# Tuning a minibinder against a bacterial protein kinase

The target is a serine/threonine protein kinase from an Acidiferrobacteraceae bacterium, possibly just one domain of it.

Target sequence: MAKDKLNKIERFTGLFDLPGEGFVAQIRNGVDTRLYDRQGLQHLIVKRKKTGEDFEALDNALAQINILVEVGRAVNI

Starting binder sequence: SEENFYRAIRLLRRLARRHGISERTLRKIIRILSGSERFRNLDERDMIQAIRAIISLVERRERRRRRREEED

The two are predicted to dock like this:
């Protein structure tokens, strides 16, 4: 299904550091809420690029996770 | 936008100092953010969200490091 005609677009609505799971992004699309880790975001973005579907929220979430990983590495010496 | 980036960095500096994050650590964070085109292209809300998450993460890890050093 294309975009929700109720003007609901995927939104990056939360970022969590889960024990044993690492960083997880919350993506909301209307009433549906899904959680993705870094690898899941990468995979889904690749699929969205091939199909031409929107991936802006996924990109933003992945960028933030990558930034937090790099910051954590820099201060965890 | 570049204006949003400068405002975000100003916020980062304010929060880092308020939360006792070292200047060395702050400089590292600024270098990482300055070199991240993806961060610089975030809208203001997402930049602020990222800044707050960074401060929380760094404050926790700085406390752990200091505690280990003081227990010796």
């Amino acid at each position: 299904m294309a975009k929700d005609k109720l003007n609901k677009i995927e939104r990056f609505t939360g970022l969590f550091d889960l024990p044993g799971e690492g960083f997880v992004a919350q993506i909301r699309n209307g009433v549906d809420t899904r959680l993705y880790d870094r690898q899941g975001l990468q995979h889904l973005i690749v699929k969205r690029k091939k199909t031409g579907e929107d991936f802006e929220a996924l990109d933003n979430a992945l960028a933030q996770i990558n930034i937090l990983v790099e910051v954590g590495r820099a201060v965890n010496i | 936008s570049e204006e949003n980036f400068y405002r975000a960095i100003r916020l980062l500096r304010r929060l880092a100092r308020r939360h006792g994050i070292s200047e060395r650590t702050l400089r590292k964070i600024i270098r990482i953010l300055s070199g991240s085109e993806r961060f610089r292209n975030l809208d203001e809300r997402d930049m602020i969200q990222a800044i707050r998450a960074i401060i929380s993460l760094v404050e926790r890890r700085e406390r752990r490091r200091r505690r280990r050093e003081e227990e010796d």

All structures and outcomes here are computed predictions, and none has been confirmed by experiment.

## 1. Position 49

What does Q49E do in the binder's fourth helix? The design ranks worse than the parent sequence, meaning the best one so far, which stays in place until a design outranks it. Gln49 only grazes the target's Phe12, Thr13 and Gln64, yet with glutamate the binder has no reliable predicted placement. Exchanging a neutral amide for a negative charge may be costly here.

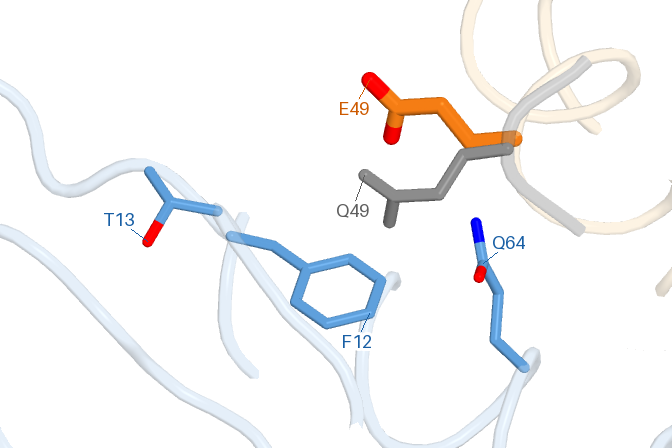
Q49E beside target Phe12, Thr13 and Gln64, with the old side chain gray, the new one orange and target residues blue. The close-ups each come from a single predicted structure, whose polar contacts are dashed; the text counts only contacts that most of the models share.

## 2. Position 53

How does A53G fare, a turn further along that helix? It ranks worse. Binder Ala53 rests against target Leu68, and the glycine version cannot be placed with confidence. Glycine gives up a methyl group and makes a helix more flexible, and either could matter in this sequence.

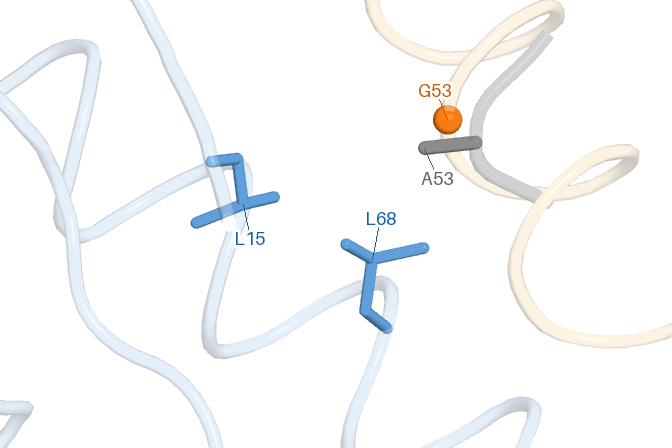
A53G with target Leu15 and Leu68.

## 3. Position 50

What comes of A50V, also in the fourth helix? The design ranks far better and becomes the parent sequence. Valine lies against target Gln64 as alanine did, but its extra nonpolar bulk probably fills the space more snugly.

Nearby, binder Ala53 gains contact with target Leu15, and binder Arg60 forms a hydrogen bond to the backbone of target Asp17. Binder Asp46 loses its backbone hydrogen bond to target Gln64, and binder Arg61 leaves target Gly72.

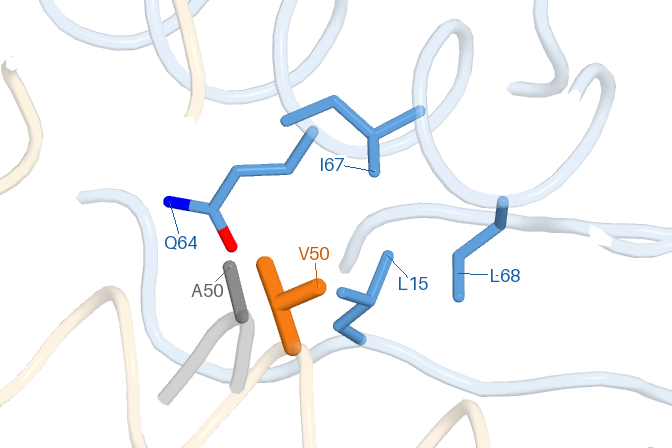
A50V among target Leu15, Gln64, Ile67 and Leu68.

## 4. Position 33

Where does L33Y, in the binder's second helix, leave the design? It ranks far worse. Leu33 only brushes target Ile67, and tyrosine leaves the complex without a dependable arrangement. A rigid aromatic ring may be too bulky here, either for the target helix or for the binder's own fold.

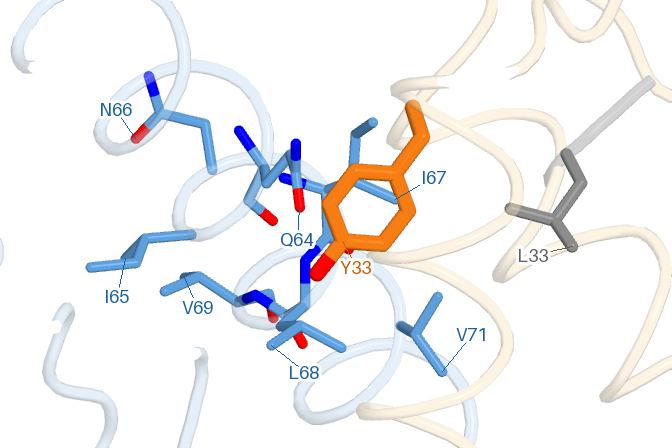
L33Y laid onto the parent's pose, near target Gln64, Ile67, Leu68 and Val71.

## 5. Position 61

What is the effect of R61V, late in the fourth helix? This design ranks better and takes over as the parent sequence. Arginine leans on Ile77 in a target loop, whereas valine just skims target Val75. Binder Arg60 also loses its hydrogen bond to the backbone of target Asp17. These thinner contacts do not explain the gain, though a small uncharged residue might suit such nonpolar neighbors.

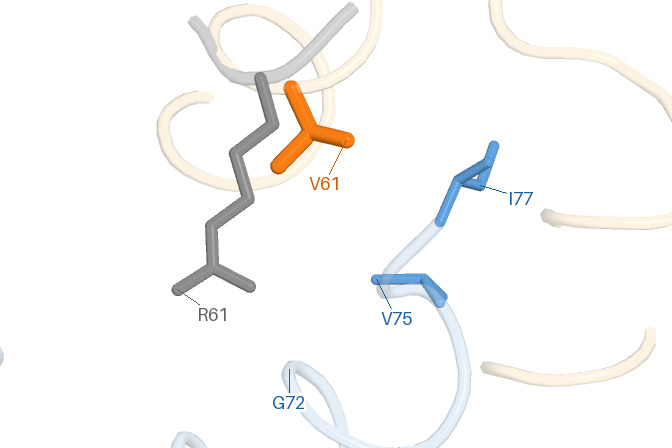
R61V near target Gly72, Val75 and Ile77.

## 6. Position 56

How does the fourth helix respond to S56A? The design ranks far worse. Neither serine nor alanine keeps a consistent contact with the target in this comparison, so the contacts offer no explanation. Alanine usually favors helices, which suggests that the lost hydroxyl matters more than helix stability.

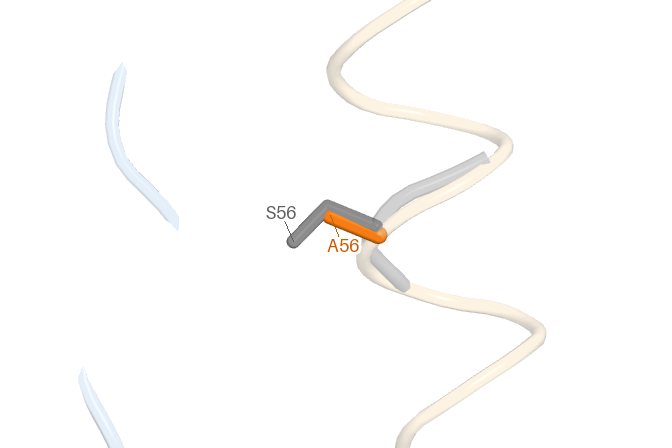
S56A, with no target residue near enough to be drawn.

## 7. Positions 32 and 53

What happens with I32V/A53G, which changes the second and fourth helices together? The pair ranks better, and both replacements enter the parent sequence. Val32 keeps isoleucine's contacts with target Glu70 and Val71. Gly53 only grazes target Phe23 and Leu68, where alanine sat firmly against Leu68. Elsewhere, binder Ile29 gains contact with target Val71, and binder Ser56 forms a hydrogen bond to target Asp17.

Smaller side chains may let the helices settle differently. A53G alone ranked worse in an earlier parent, but the background has changed since, so neither replacement can take the credit.

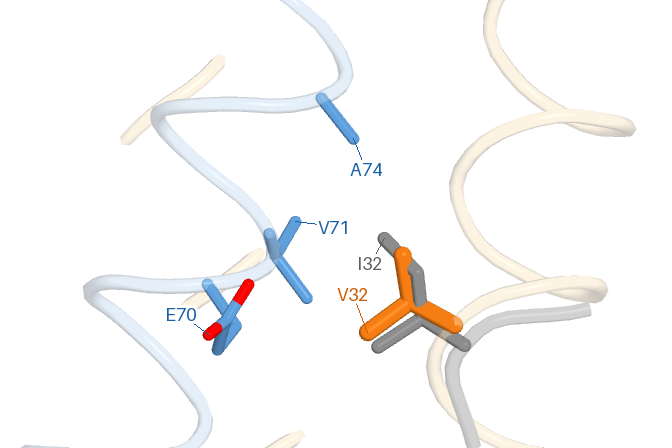
I32V with target Glu70, Val71 and Ala74.

## 8. Position 29

How does I29M compare, in the second helix? It ranks worse than the parent sequence. Isoleucine spans target Val71 and Val75, while methionine keeps only Val71, and binder Ser56 loses its hydrogen bond to target Asp17. A branched side chain seems to fit this pair of valines more closely than a long, flexible one.

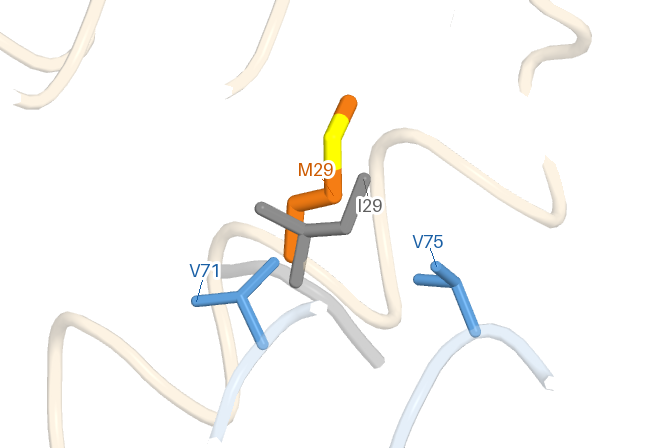
I29M facing target Val71 and Val75.

## 9. Position 49

What follows from Q49N? The design ranks worse. In the current parent sequence, binder Gln49 lies against target Leu15 and forms a hydrogen bond to target Gln64. Asparagine has the same amide on a chain one carbon shorter, and it makes only faint contact with either. Together with Q49E, this suggests that the position needs both glutamine's reach and its neutral amide.

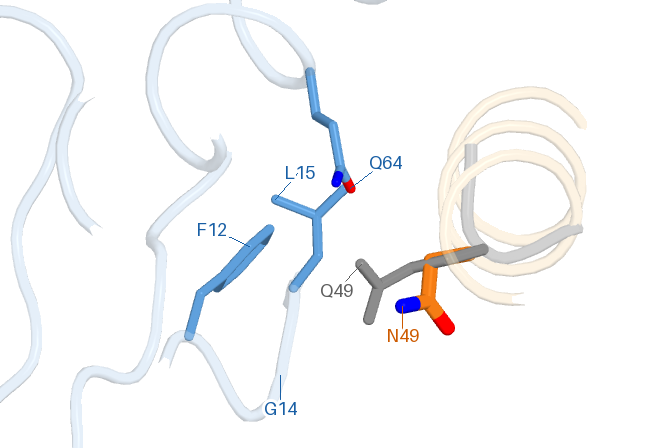
Q49N near target Phe12, Gly14, Leu15 and Gln64.

## 10. Positions 39 and 60

What does F39P/R60L do to the design? It ranks far worse, with no trustworthy placement on the target. In the parent sequence, Phe39 of the third helix covers target Ile67, and Arg60 of the fourth forms a salt bridge with target Asp17. Proline removes the aromatic ring and can distort a helix, while leucine cannot pair with a charge. Either could be responsible.

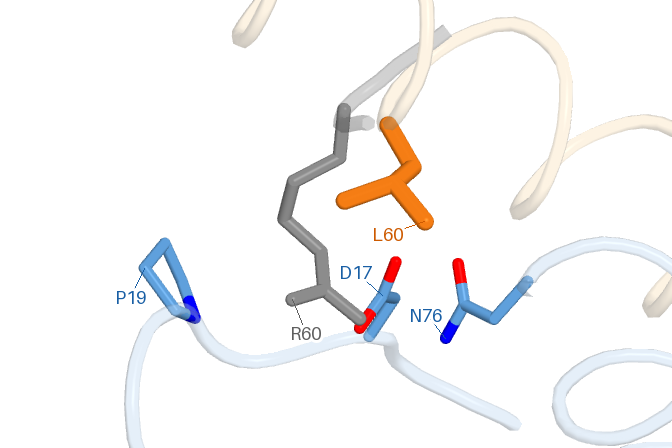
R60L laid onto the parent's pose, near target Asp17, Pro19 and Asn76.

## 11. Position 56

Where does S56D land? Far worse than the parent sequence is where it ranks. Serine's hydrogen bond to target Asp17 disappears, aspartate finds no lasting partner, and binder Asp46 loses contact with target Gln64. The two aspartates at binder 56 and target 17 may repel each other, but neutral alanine also ranked far worse, so losing serine itself probably matters too.

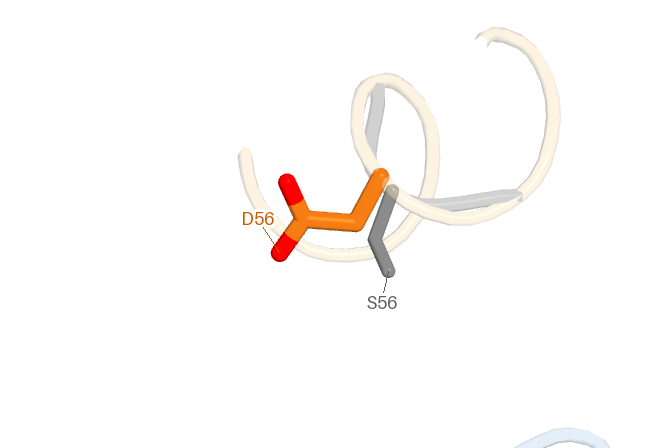
S56D with the old binder laid onto the new pose and no target residue close enough to show.

## 12. Position 39

How does F39I turn out? The design ranks far worse. Binder Phe39 sits against target Ile67, and with isoleucine the prediction no longer settles on a binding arrangement. Both side chains are nonpolar, so the broad, flat shape of the ring probably counts, whether against the target or within the binder.

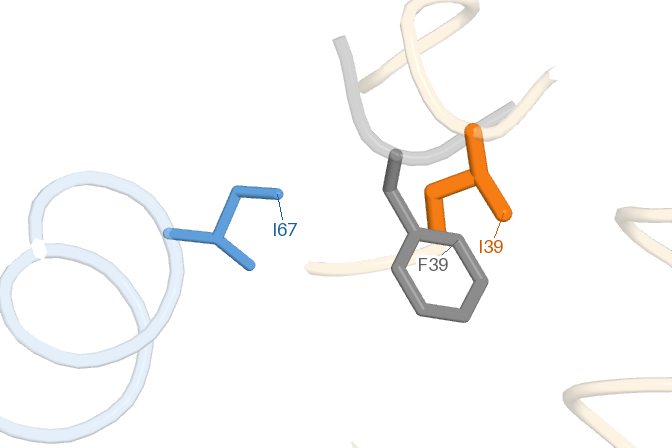
F39I laid onto the parent's pose, beside target Ile67.

## 13. Position 54

What about I54M, in the fourth helix? It ranks far worse, and the binder's placement becomes uncertain. Ile54 nestles against Leu68 and Val71 on the target helix. Methionine is similar in volume but unbranched and more flexible, so it may fill that space poorly, much as at binder position 29.

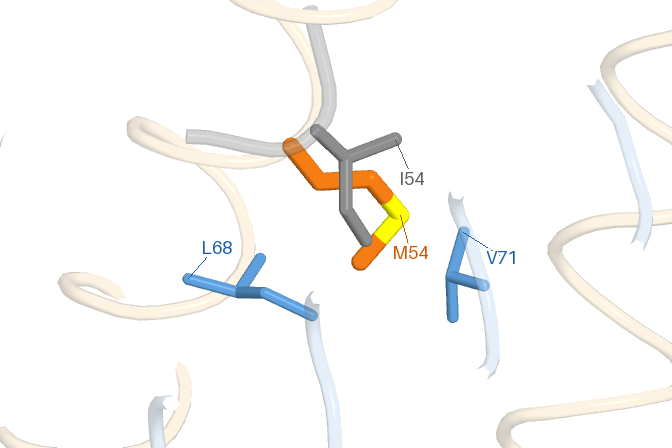
I54M against target Leu68 and Val71.

## 14. Positions 49 and 53

What results from Q49I/G53F? The combination ranks far worse and yields no reliable model of the complex. Isoleucine cannot reproduce the hydrogen bond from binder Gln49 to target Gln64, although it might in principle suit target Leu15. Phenylalanine adds a large ring where Gly53 already brushes target Phe23 and Leu68. Lost bonding and crowding are both plausible, and this design cannot separate them.

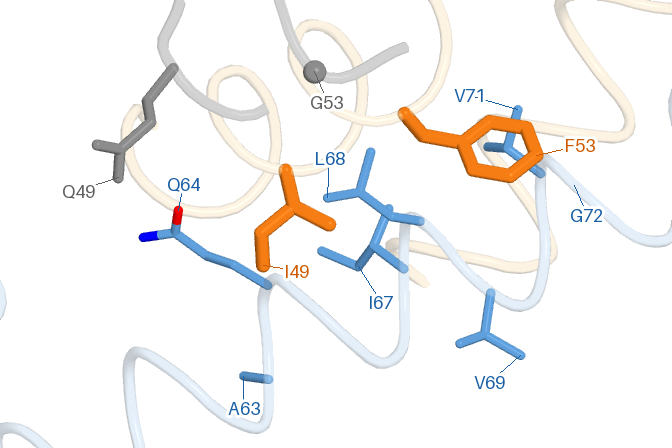
Q49I/G53F laid onto the parent's pose, near target Gln64, Ile67, Leu68 and Val71.

## 15. Position 60

How does R60Y perform? The design ranks far worse. Binder Arg60 forms a salt bridge with target Asp17, whereas tyrosine holds no persistent contact with the target. Arg60 is replaced alone this time, giving clearer evidence that a long, positively charged side chain suits this acidic spot on the target strand.

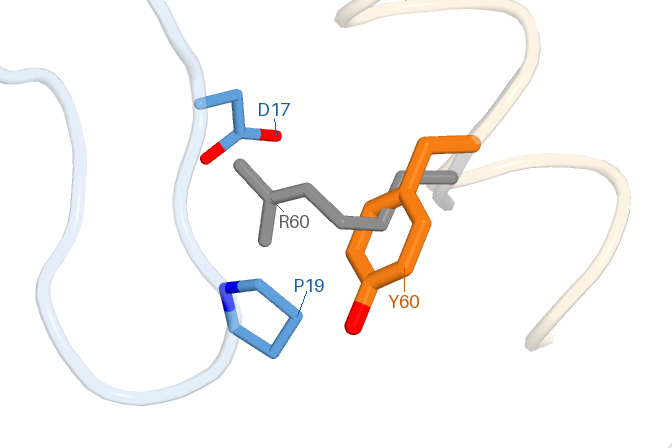
R60Y near target Asp17 and Pro19.

## 16. Position 50

What does V50H bring? It ranks far worse, with the binder no longer docked convincingly. Binder Val50 fits against target Gln64, and histidine puts a larger, polar ring in its place. With alanine, valine and histidine all tried, the site appears to favor modest nonpolar bulk.

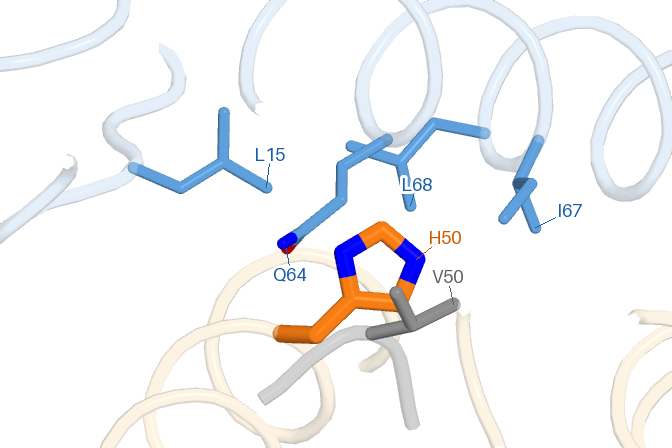
V50H among target Leu15, Gln64, Ile67 and Leu68.

## 17. Position 59

What is the outcome of E59R, in the fourth helix? The design ranks better and becomes the parent sequence. Neither glutamate nor arginine contacts the target consistently, but binder Leu57 gains contacts with target Val71 and Gly72. The effect therefore looks indirect. Reversing the charge might shift the helix or ease its approach to target Asp17, though the contacts establish neither.

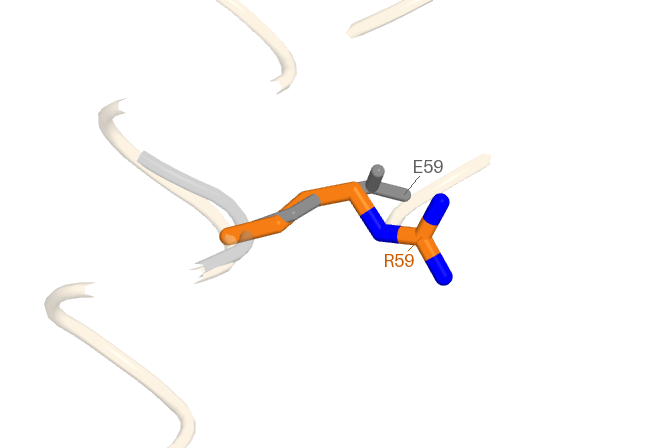
E59R, with no target residue within drawing range.

## 18. Positions 48 and 56

How does I48V/S56A compare, with both replacements in the fourth helix? The pair ranks far worse and is not kept. Binder position 48 has no regular contact with the target as either isoleucine or valine. Ala56 only skims target Asp17 and cannot make serine's hydrogen bond. S56A is the likelier cause, since it ranked far worse alone in an earlier parent, but a contribution from I48V remains possible.

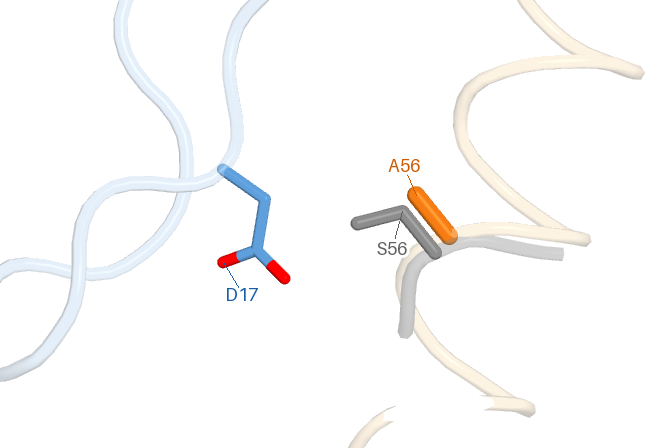
S56A beside target Asp17.

## The resulting binder

Design 17 is the best overall. It carries I32V/A50V/A53G/E59R/R61V, ranks far better than the starting binder and has a confidently predicted interface.

Final binder sequence: SEENFYRAIRLLRRLARRHGISERTLRKIIRVLSGSERFRNLDERDMIQVIRGIISLVRRVERRRRRREEED

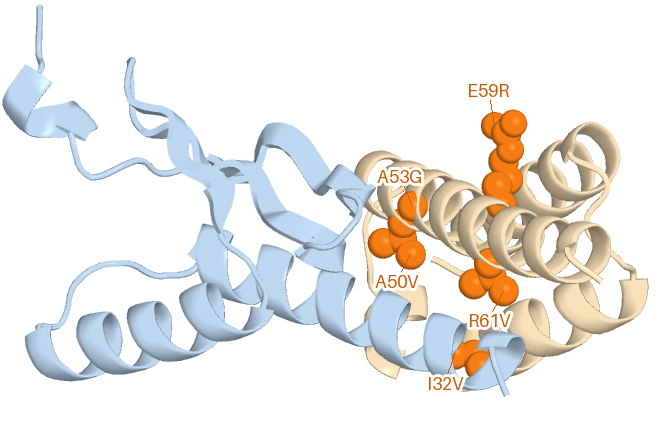
The whole final complex, with the target pale blue, the binder pale orange and the side chains that differ from the start as orange spheres.

## What this target wants from a binder

The predictions favor closely fitted nonpolar side chains along the target helix. Binder Ile29 covers target Val71 and Val75, binder Ile54 meets target Leu68 and Val71, and binder Val50 sits against target Gln64. Branched shapes are preferred at all three, while the binder's aromatic Phe39 is preferred over target Ile67. Binder Val32 and Leu57 also contact target Val71, with Leu57 reaching across to target Phe23.

Among polar contacts, the predictions favor glutamine at binder position 49, which reaches target Leu15 and Gln64, and serine at 56 and arginine at 60, which both engage target Asp17. Valine at binder position 61 and arginine at 59 also help, for reasons the contacts leave unclear. Glycine at 53 is supported only in a sequence that also has Val32 and the earlier gains.

The predictions argue against methionine at binder positions 29 and 54, tyrosine at 33, histidine at 50, and giving up the ring at 39. They also disfavor shortening or acidifying Gln49, removing the charge at 60, and replacing Ser56, which matters even in a model where it has no consistent partner on the target.